The target is a lipoyl-binding domain-containing protein from Chloroflexota.

Target sequence: MRGKQYQITVEDEREKRLRAAAGGGVAEGGEFNLKAPMPGLVVAIPVSEGQEIKKGQVLIILESMKMQNELKSPKDGIAERIRVKAGESVEQKQALLSVK

Starting nanobody, numbered sequentially along the chain: QVQLVESGGGLVQAGGSLRLACIASGRTSSIYTMAWFRQAPGKEREFVAAISRSDGSTYYGESVKGRFTISRDNAKNTVYLQMNRLKPEDTAVYFCAARVGYPYPTYREIYYAFWGQGTQVTVSS

This is the structural model for those sequences.
């Protein structure tokens, strides 16, 4: 399906540009601060304080408008300062946790 | 805060049956799906069955389909797992799990926020 392949390629390039523009967001030593990209319900937090995190690992599952969103780490690191609990509603841009 | 307590585990001969129960307490109004998972020694945790609280839809892992039946009693905040024709490979600790949010069929454990301590099921030859 050419449309699906095209869409995947465009999104990969966009993500690369965003990481490059952010600079610190992809740095191995930089702290990543996960914020809610939209208002929603915290369905689950499948990581614990102090847990070793791999790039791409799901940190929080957020439900908005009956859709499940897997919020993933952009880097390896350690999960810390988890600020929310399952069952809690959150606002857009609300701080959720950090990966250092 | 949600608490889940399993019961009904034990030792049974191959071919036998057991019925597990999981009682939910605490802030249960937000729970839309309850599930059973199991973990054999040295293995990863495996999805067994799930039931939607809203419409009673059921879902089963391939290895237990046709042998196990999940059911619910919403008035008692309880879910049951009827396990028939048990095999030695069913030996595991069985965990009850619950998820909040929109009922959505899933076998992935990362979606379940609340877990019981587990109950041992041992099936002898």
């Amino acid at each position: 399906m050419r449309g699906k392949q095209y869409q995947i390629t465009v999104e990969d390039e966009r993500e690369k540009r965003l990481r490059a523009a952010a600079g610190g967001g992809v740095a191995e030593g930089g702290e990543f601060n996960l914020k809610a990209p939209m208002p929603g319900l915290v369905v689950a937090i499948p990581v614990s304080e102090g847990q070793e995190i791999k790039k791409g690992q799901v940190l929080i599952i957020l439900e908005s408008m009956k859709m499940q969103n897997e919020l993933k780490s952009p880097k390896d690191g350690i999960a810390e300062r988890i600020r929310v609990k399952a069952g809690e509603s959150v606002e857009q841009k609300q701080a959720l946790l950090s990966v250092k | 805060q949600v608490q889940l307590v399993e019961s009904g585990g034990g030792l049974v001969q191959a071919g036998g049956s057991l019925r597990l129960a999981c009682i939910a307490s605490g802030r249960t109004s937000s729970i839309y799906t309850m599930a059973w998972f199991r973990q054999a020694p040295g293995k990863e945790r495996e999805f067994v069955a799930a039931i939607s609280r809203s419409d009673g839809s059921t879902y089963y892992g391939e290895s237990v389909k046709g042998r196990f039946t999940i059911s619910r009693d919403n008035a008692k905040n309880t879910v049951y797992l009827q396990m028939n024709r048990l095999k030695p490979e069913d030996t595991a600790v069985y965990f009850c799990a619950a998820r909040v949010g929109y009922p959505y069929p899933t076998y992935r454990e990362i979606y379940y926020a609340f877990w019981g301590q587990g109950t041992q099921v041992t099936v002898s030859s």

All structures and binding outcomes here are computed rather than measured.

Does G101F leave predicted binding unchanged, given that the nanobody's Gly101, in CDR3, only grazes the target's Leu41 and Glu63? No, it drops sharply, and no reliable pose emerges. The loop may have no room for a ring here, or may need glycine's backbone freedom.

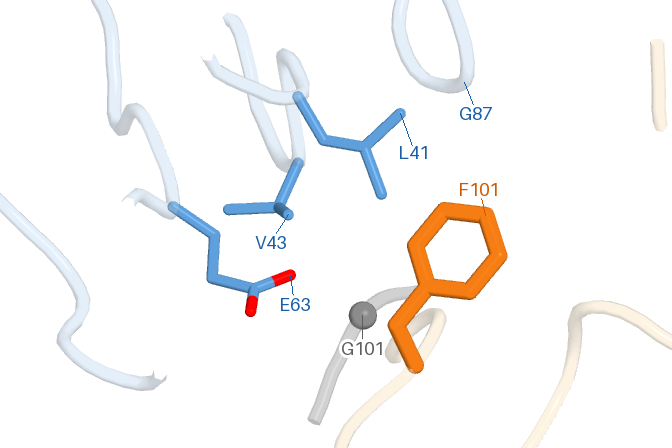
G101F near the target's Leu41, Val43, Glu63 and Gly87, with the old side chain gray, the new one orange and target residues blue. Here and below, any dashes link polar atoms that lie close in one sampled model; the text follows the consensus of the predictions, so the two can differ.

The binder's Arg99 brushes the target's Val43 and Gln68, while Arg108 forms a salt bridge with its Glu70. Is R99T+R108N predicted to be enhancing, neutral or detrimental? Strongly detrimental, with no dependable pose. Removing the charge that pairs with Glu70 is a plausible cause, but either substitution could be responsible.

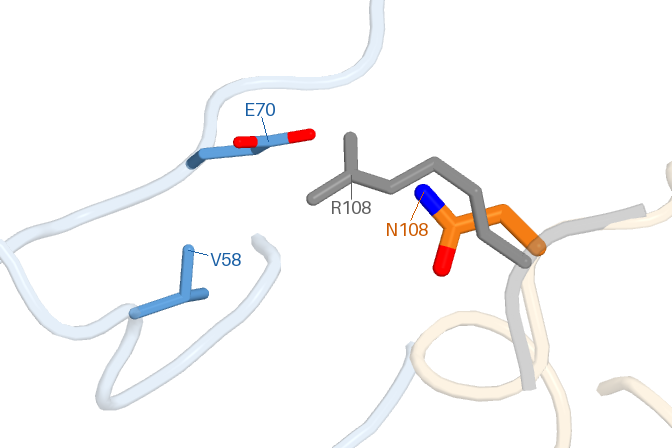
R108N, overlaid on the earlier pose, with the target's Val58 and Glu70.

The binder's Tyr111 lies against the target's Ile61, Gln68 and Glu70, hydrogen-bonding to Glu70, while Gly101 makes little contact. What word describes the modelled binding consequence of G101L+Y111F? Decline, and a steep one, leaving the pose uncertain. Crowding at 101 and loss of the tyrosine hydroxyl may both contribute.

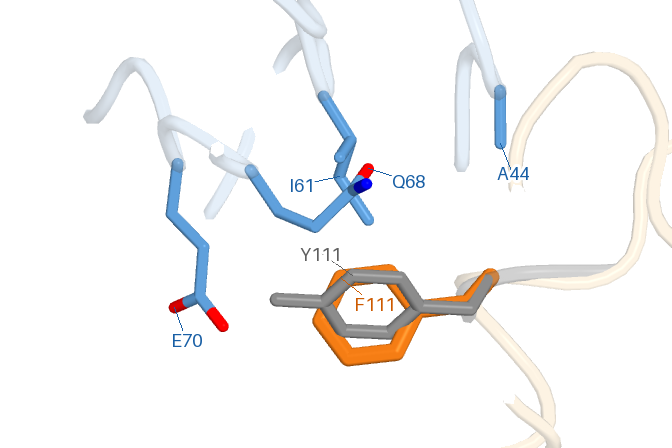
Y111F, overlaid on the earlier pose, with the target's Ala44, Ile61, Gln68 and Glu70.

What is the likely effect of G101S+Y111L, at the same lightly touching glycine and well-packed tyrosine? A large predicted loss of binding, with no convincing pose. Serine is small, but leucine supplies neither a flat ring nor a hydroxyl, so this round cannot show whether position 101 accepts a modest side chain.

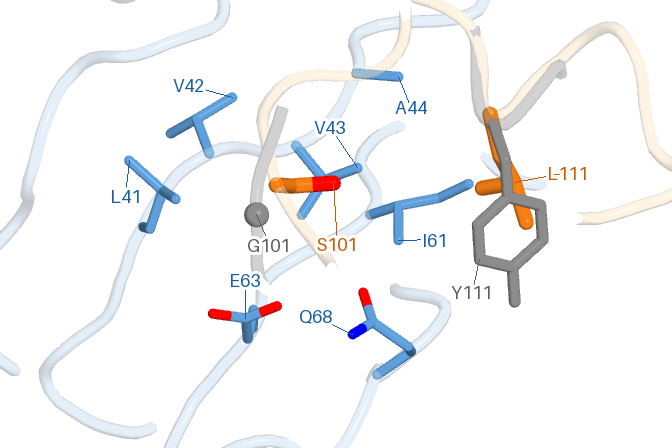
G101S+Y111L, overlaid on the earlier pose, with target residues including Leu41, Ile61, Glu63 and Gln68.

The binder's Tyr104 rests on the target's Gln68, which Tyr111 also touches. How does Y104H+Y111I affect modelled binding? Very unfavourably, and the complex cannot be placed with confidence. Suspicion grows around replacing Tyr111, though it has not yet been changed alone. The starting nanobody remains the best design so far.

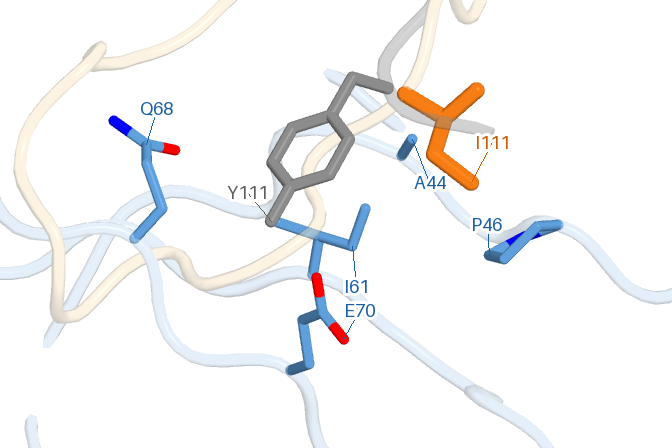
Y111I, overlaid on the earlier pose, with the target's Ala44, Pro46, Ile61, Gln68 and Glu70.

Does R99K, replacing an arginine that barely reaches the target's Val43 and Gln68, leave predicted binding unchanged? No, it goes up. Lys99 settles against Val43, perhaps because its slimmer chain fits this hydrophobic surface better while keeping the positive charge. R99K is carried forward.

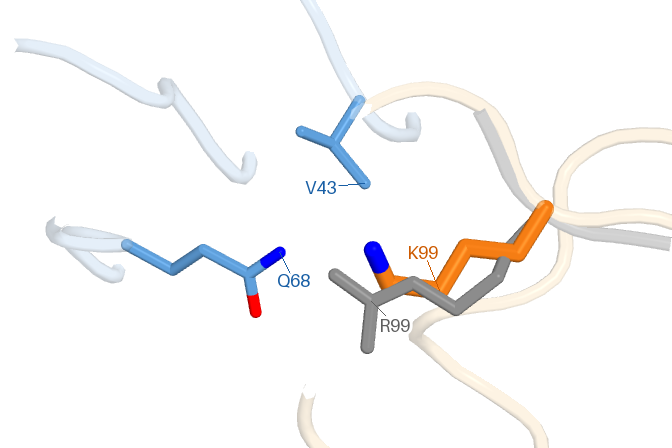
R99K with the target's Val43 and Gln68.

In the best design so far, Tyr102 touches the target's Lys66 and hydrogen-bonds through its backbone to Glu63 and Gln68, while Tyr104 only skims Gln68. Is Y102L+Y104K expected to be enhancing, neutral or detrimental? Enhancing, and both substitutions are kept.

Leu102 retains the bond to Glu63 and packs against Glu63, Lys66 and Gln68, while the backbone of Lys104 now bonds to Gln68. The binder's Lys99 loses its packing on Val43, and its Phe114 loses contact with the target's Ala86. Shedding bulky rings may let the loop settle differently, but the credit cannot be divided.

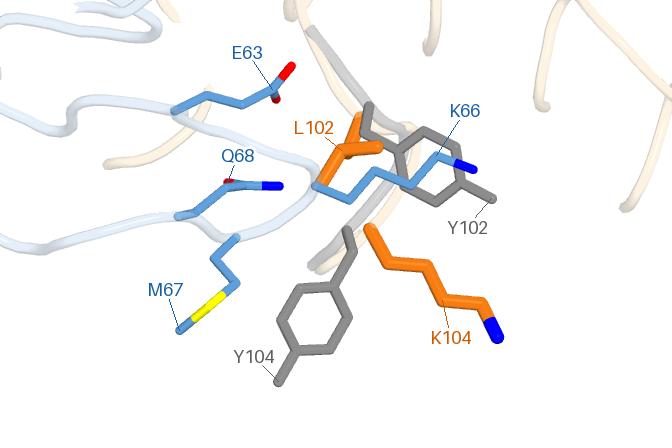
Y102L+Y104K with the target's Glu63, Lys66, Met67 and Gln68.

The binder's Lys104 holds the target's Gln68 through a backbone hydrogen bond. What is the predicted binding consequence of K104T? Decline. Thr104 makes no lasting contact. Threonine has the same backbone atoms, so its branched side chain may be shifting the local shape of the loop.

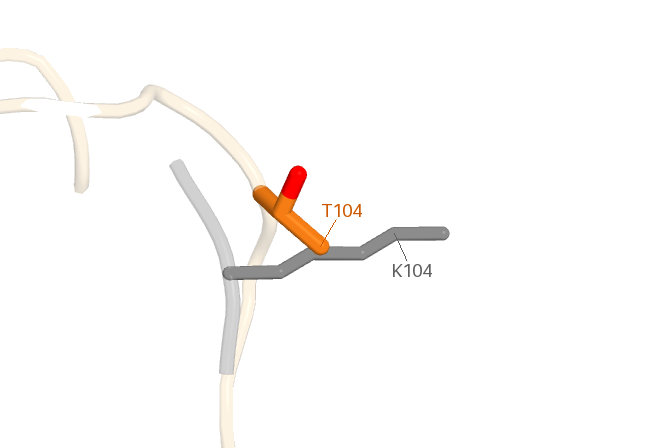
K104T, with no target residue near enough to be drawn.

What is the likely effect of A113T, where the binder's alanine sits against the target's Ala44? A large loss in predicted binding. Thr113 hydrogen-bonds to the target's Val43 backbone and touches Val43 and Ala86, and the binder's Val100 gains contact with Leu41. These additions do not explain the result, though losing the snug fit against Ala44 might.

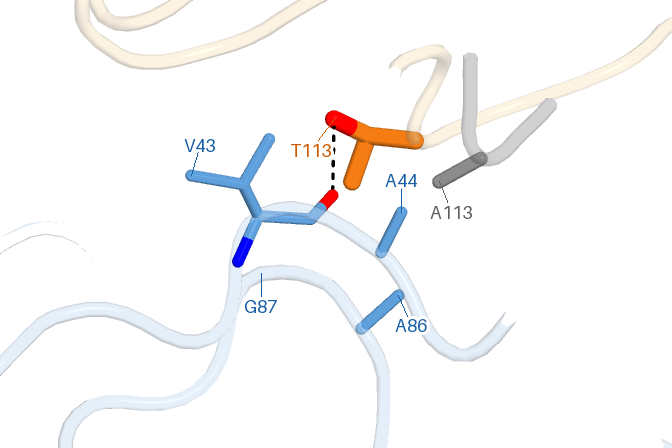
A113T with the target's Val43, Ala44, Ala86 and Gly87.

How does Y111R affect computed binding, replacing the tyrosine that covers the target's Ile61 and Gln68 and bonds to Glu70? It suffers badly, and no trustworthy pose is found. Arginine could in principle pair with Glu70, but probably cannot stand in for the ring against Ile61. This time the loss belongs to position 111 alone.

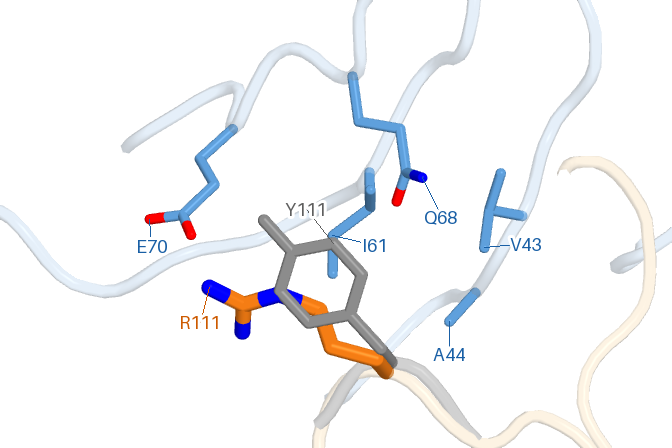
Y111R, overlaid on the earlier pose, with the target's Val43, Ala44, Ile61, Gln68 and Glu70.

The binder's Pro105 hardly touches the target's Gln68, and Ile110 sits on a hydrophobic patch formed by the target's Pro46, Val58 and Ile61. Does P105N+I110L leave predicted binding unchanged? No, it rises, and this becomes the best design so far.

Asn105 hydrogen-bonds to Gln68, and Leu110 covers the same patch. Elsewhere, Lys99 regains Val43, Val100 reaches the target's Gly87, and Leu102 trades packing on Gln68 for a backbone bond to it. Asparagine's amide suits a glutamine partner, though this round does not isolate its contribution.

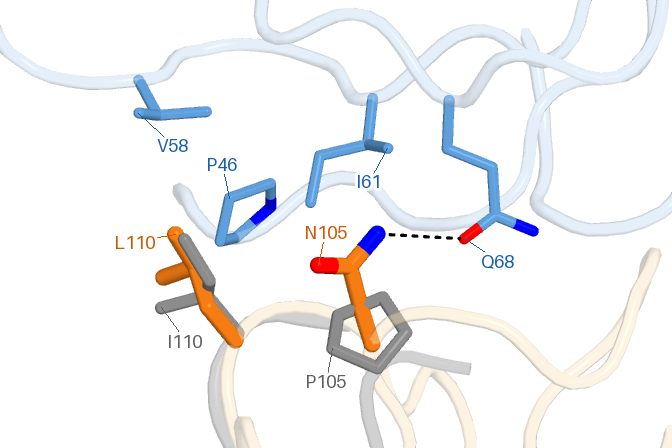
P105N+I110L with the target's Pro46, Val58, Ile61 and Gln68.

Lys104 now hydrogen-bonds to the backbone of the target's Lys66, and Ala113 still meets its Ala44. Should K104T+A113Y be classed as enhancing, neutral or detrimental to predicted affinity? Severely detrimental, with no credible pose. Both positions have already resisted change separately, and a tyrosine probably overfills the space at 113.

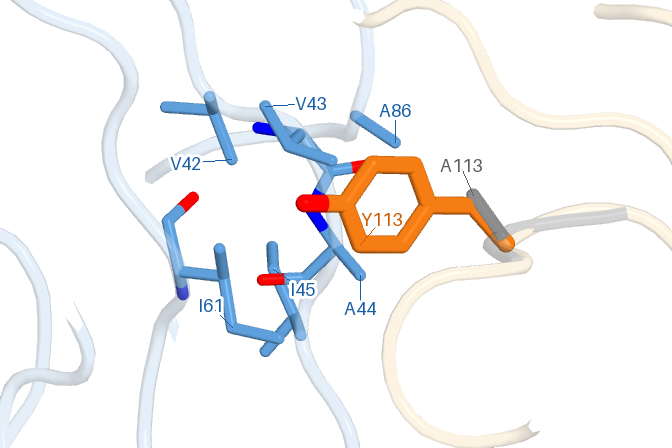
A113Y, overlaid on the earlier pose, with target residues including Val43, Ala44, Ile61 and Ala86.

The binder's Leu102 packs against the target's Glu63 and Lys66, with backbone bonds to Glu63 and Gln68. What, is the modelled binding consequence of L102V? None, or close to it, so leucine stays. Val102 loses Lys66 but keeps both bonds and the Glu63 packing, suggesting that backbone matters more here than side-chain length.

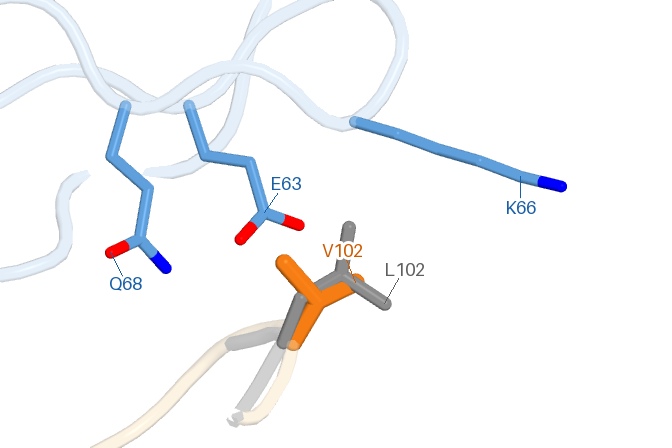
L102V with the target's Glu63, Lys66 and Gln68.

What is the likely effect of G101S alone, at a glycine that just brushes the target's Leu41, Glu63 and Gln68? A large drop in predicted binding. Ser101 touches Val43 and hydrogen-bonds to Gln68, but the binder's Lys99 loses its contacts with both, and Leu102 loses its bond to Gln68. Even a small side chain appears to displace its neighbours.

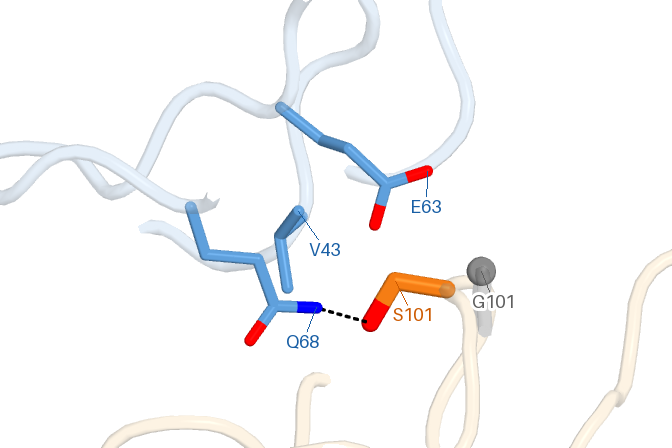
G101S with the target's Val43, Glu63 and Gln68, the earlier binder overlaid on the new pose.

The binder's Asn105 bonds to the target's Gln68, and Tyr111 bonds to Glu70 while packing against Ile61, Gln68 and Glu70. How does N105S+Y111F affect predicted binding? Unfavourably. Ser105 has no steady partner, and Phe111 keeps its packing on Ile61 and Glu70 but loses Gln68 and the hydrogen bond. Serine may be too short, and phenylalanine lacks the hydroxyl, so either could account for the decline.

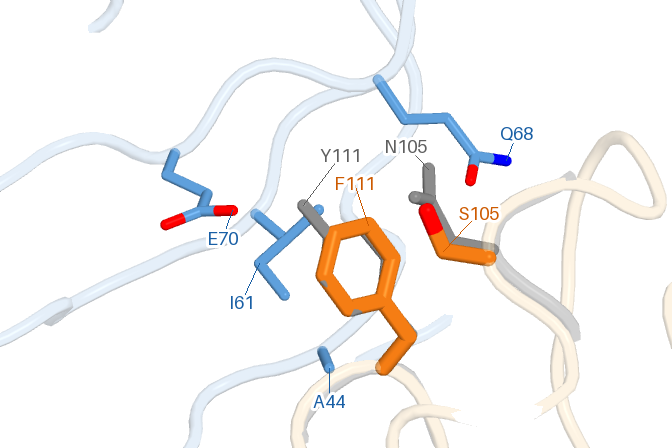
N105S+Y111F with the target's Ala44, Ile61, Gln68 and Glu70.

Gly101 still makes only glancing contact, while Leu102 packs against the target's Glu63 and Lys66 and makes backbone bonds to Glu63 and Gln68. Does G101N+L102P leave computed binding unchanged? No, it falls steeply. Asn101 touches Val43 and bonds to Glu63, but the binder's Lys99 again loses Val43 and Gln68. Pro102, which has no backbone NH to donate, barely meets the target. Both substitutions probably disturb the loop.

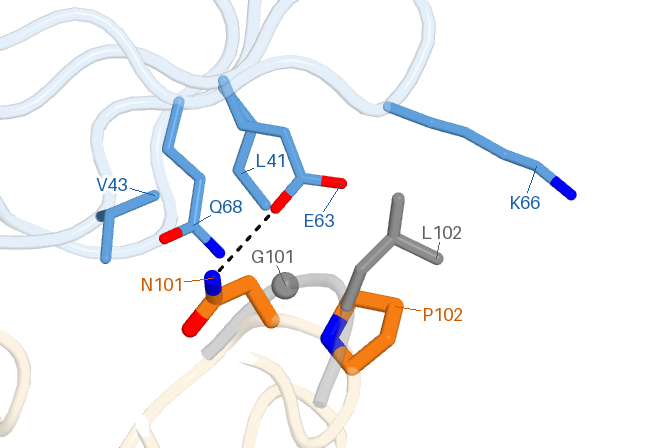
G101N+L102P with the target's Leu41, Val43, Glu63, Lys66 and Gln68.

The best design overall carries R99K+Y102L+Y104K+P105N+I110L. It is predicted to bind far better than the starting nanobody, with a confidently modelled interface.

Final sequence: QVQLVESGGGLVQAGGSLRLACIASGRTSSIYTMAWFRQAPGKEREFVAAISRSDGSTYYGESVKGRFTISRDNAKNTVYLQMNRLKPEDTAVYFCAAKVGLPKNTYRELYYAFWGQGTQVTVSS

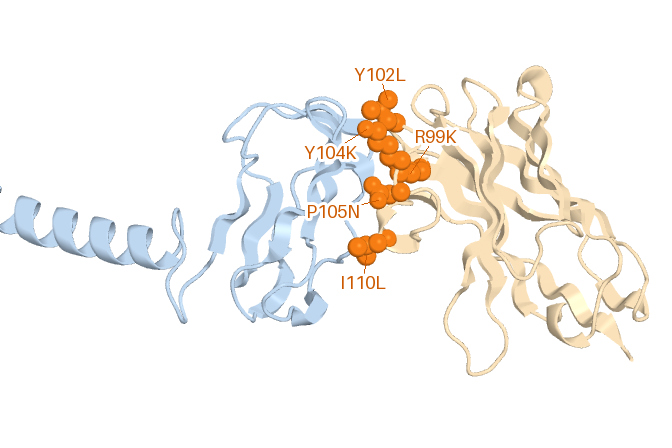
The final complex, with the target pale blue, the binder pale orange and the side chains that differ from the start as orange spheres.

The predictions favour a CDR3 that covers the target's hydrophobic strand residues and hydrogen-bonds to the polar ones beside them. For packing, that means leucine at 110 against Pro46, Val58 and Ile61, lysine at 99 and valine at 100 against Val43, and a small alanine at 113 against Ala44. Tyrosine at 111 offers both a ring for Ile61 and a hydroxyl for Glu70, which also pairs with the binder's Arg108, a residue never changed alone.

On the polar side, the predictions favour leucine or valine at 102, with its backbone free to bond to the target's Glu63 and Gln68. Lysine at 104 reaches the backbone of the target's Lys66, and Asn105 joins Lys99 in bonding to Gln68. They argue against replacing Gly101 or Tyr111, enlarging Ala113, placing threonine at 104 and, less certainly, placing proline at 102. New contacts appear to be worth little when they displace ones the loop already makes.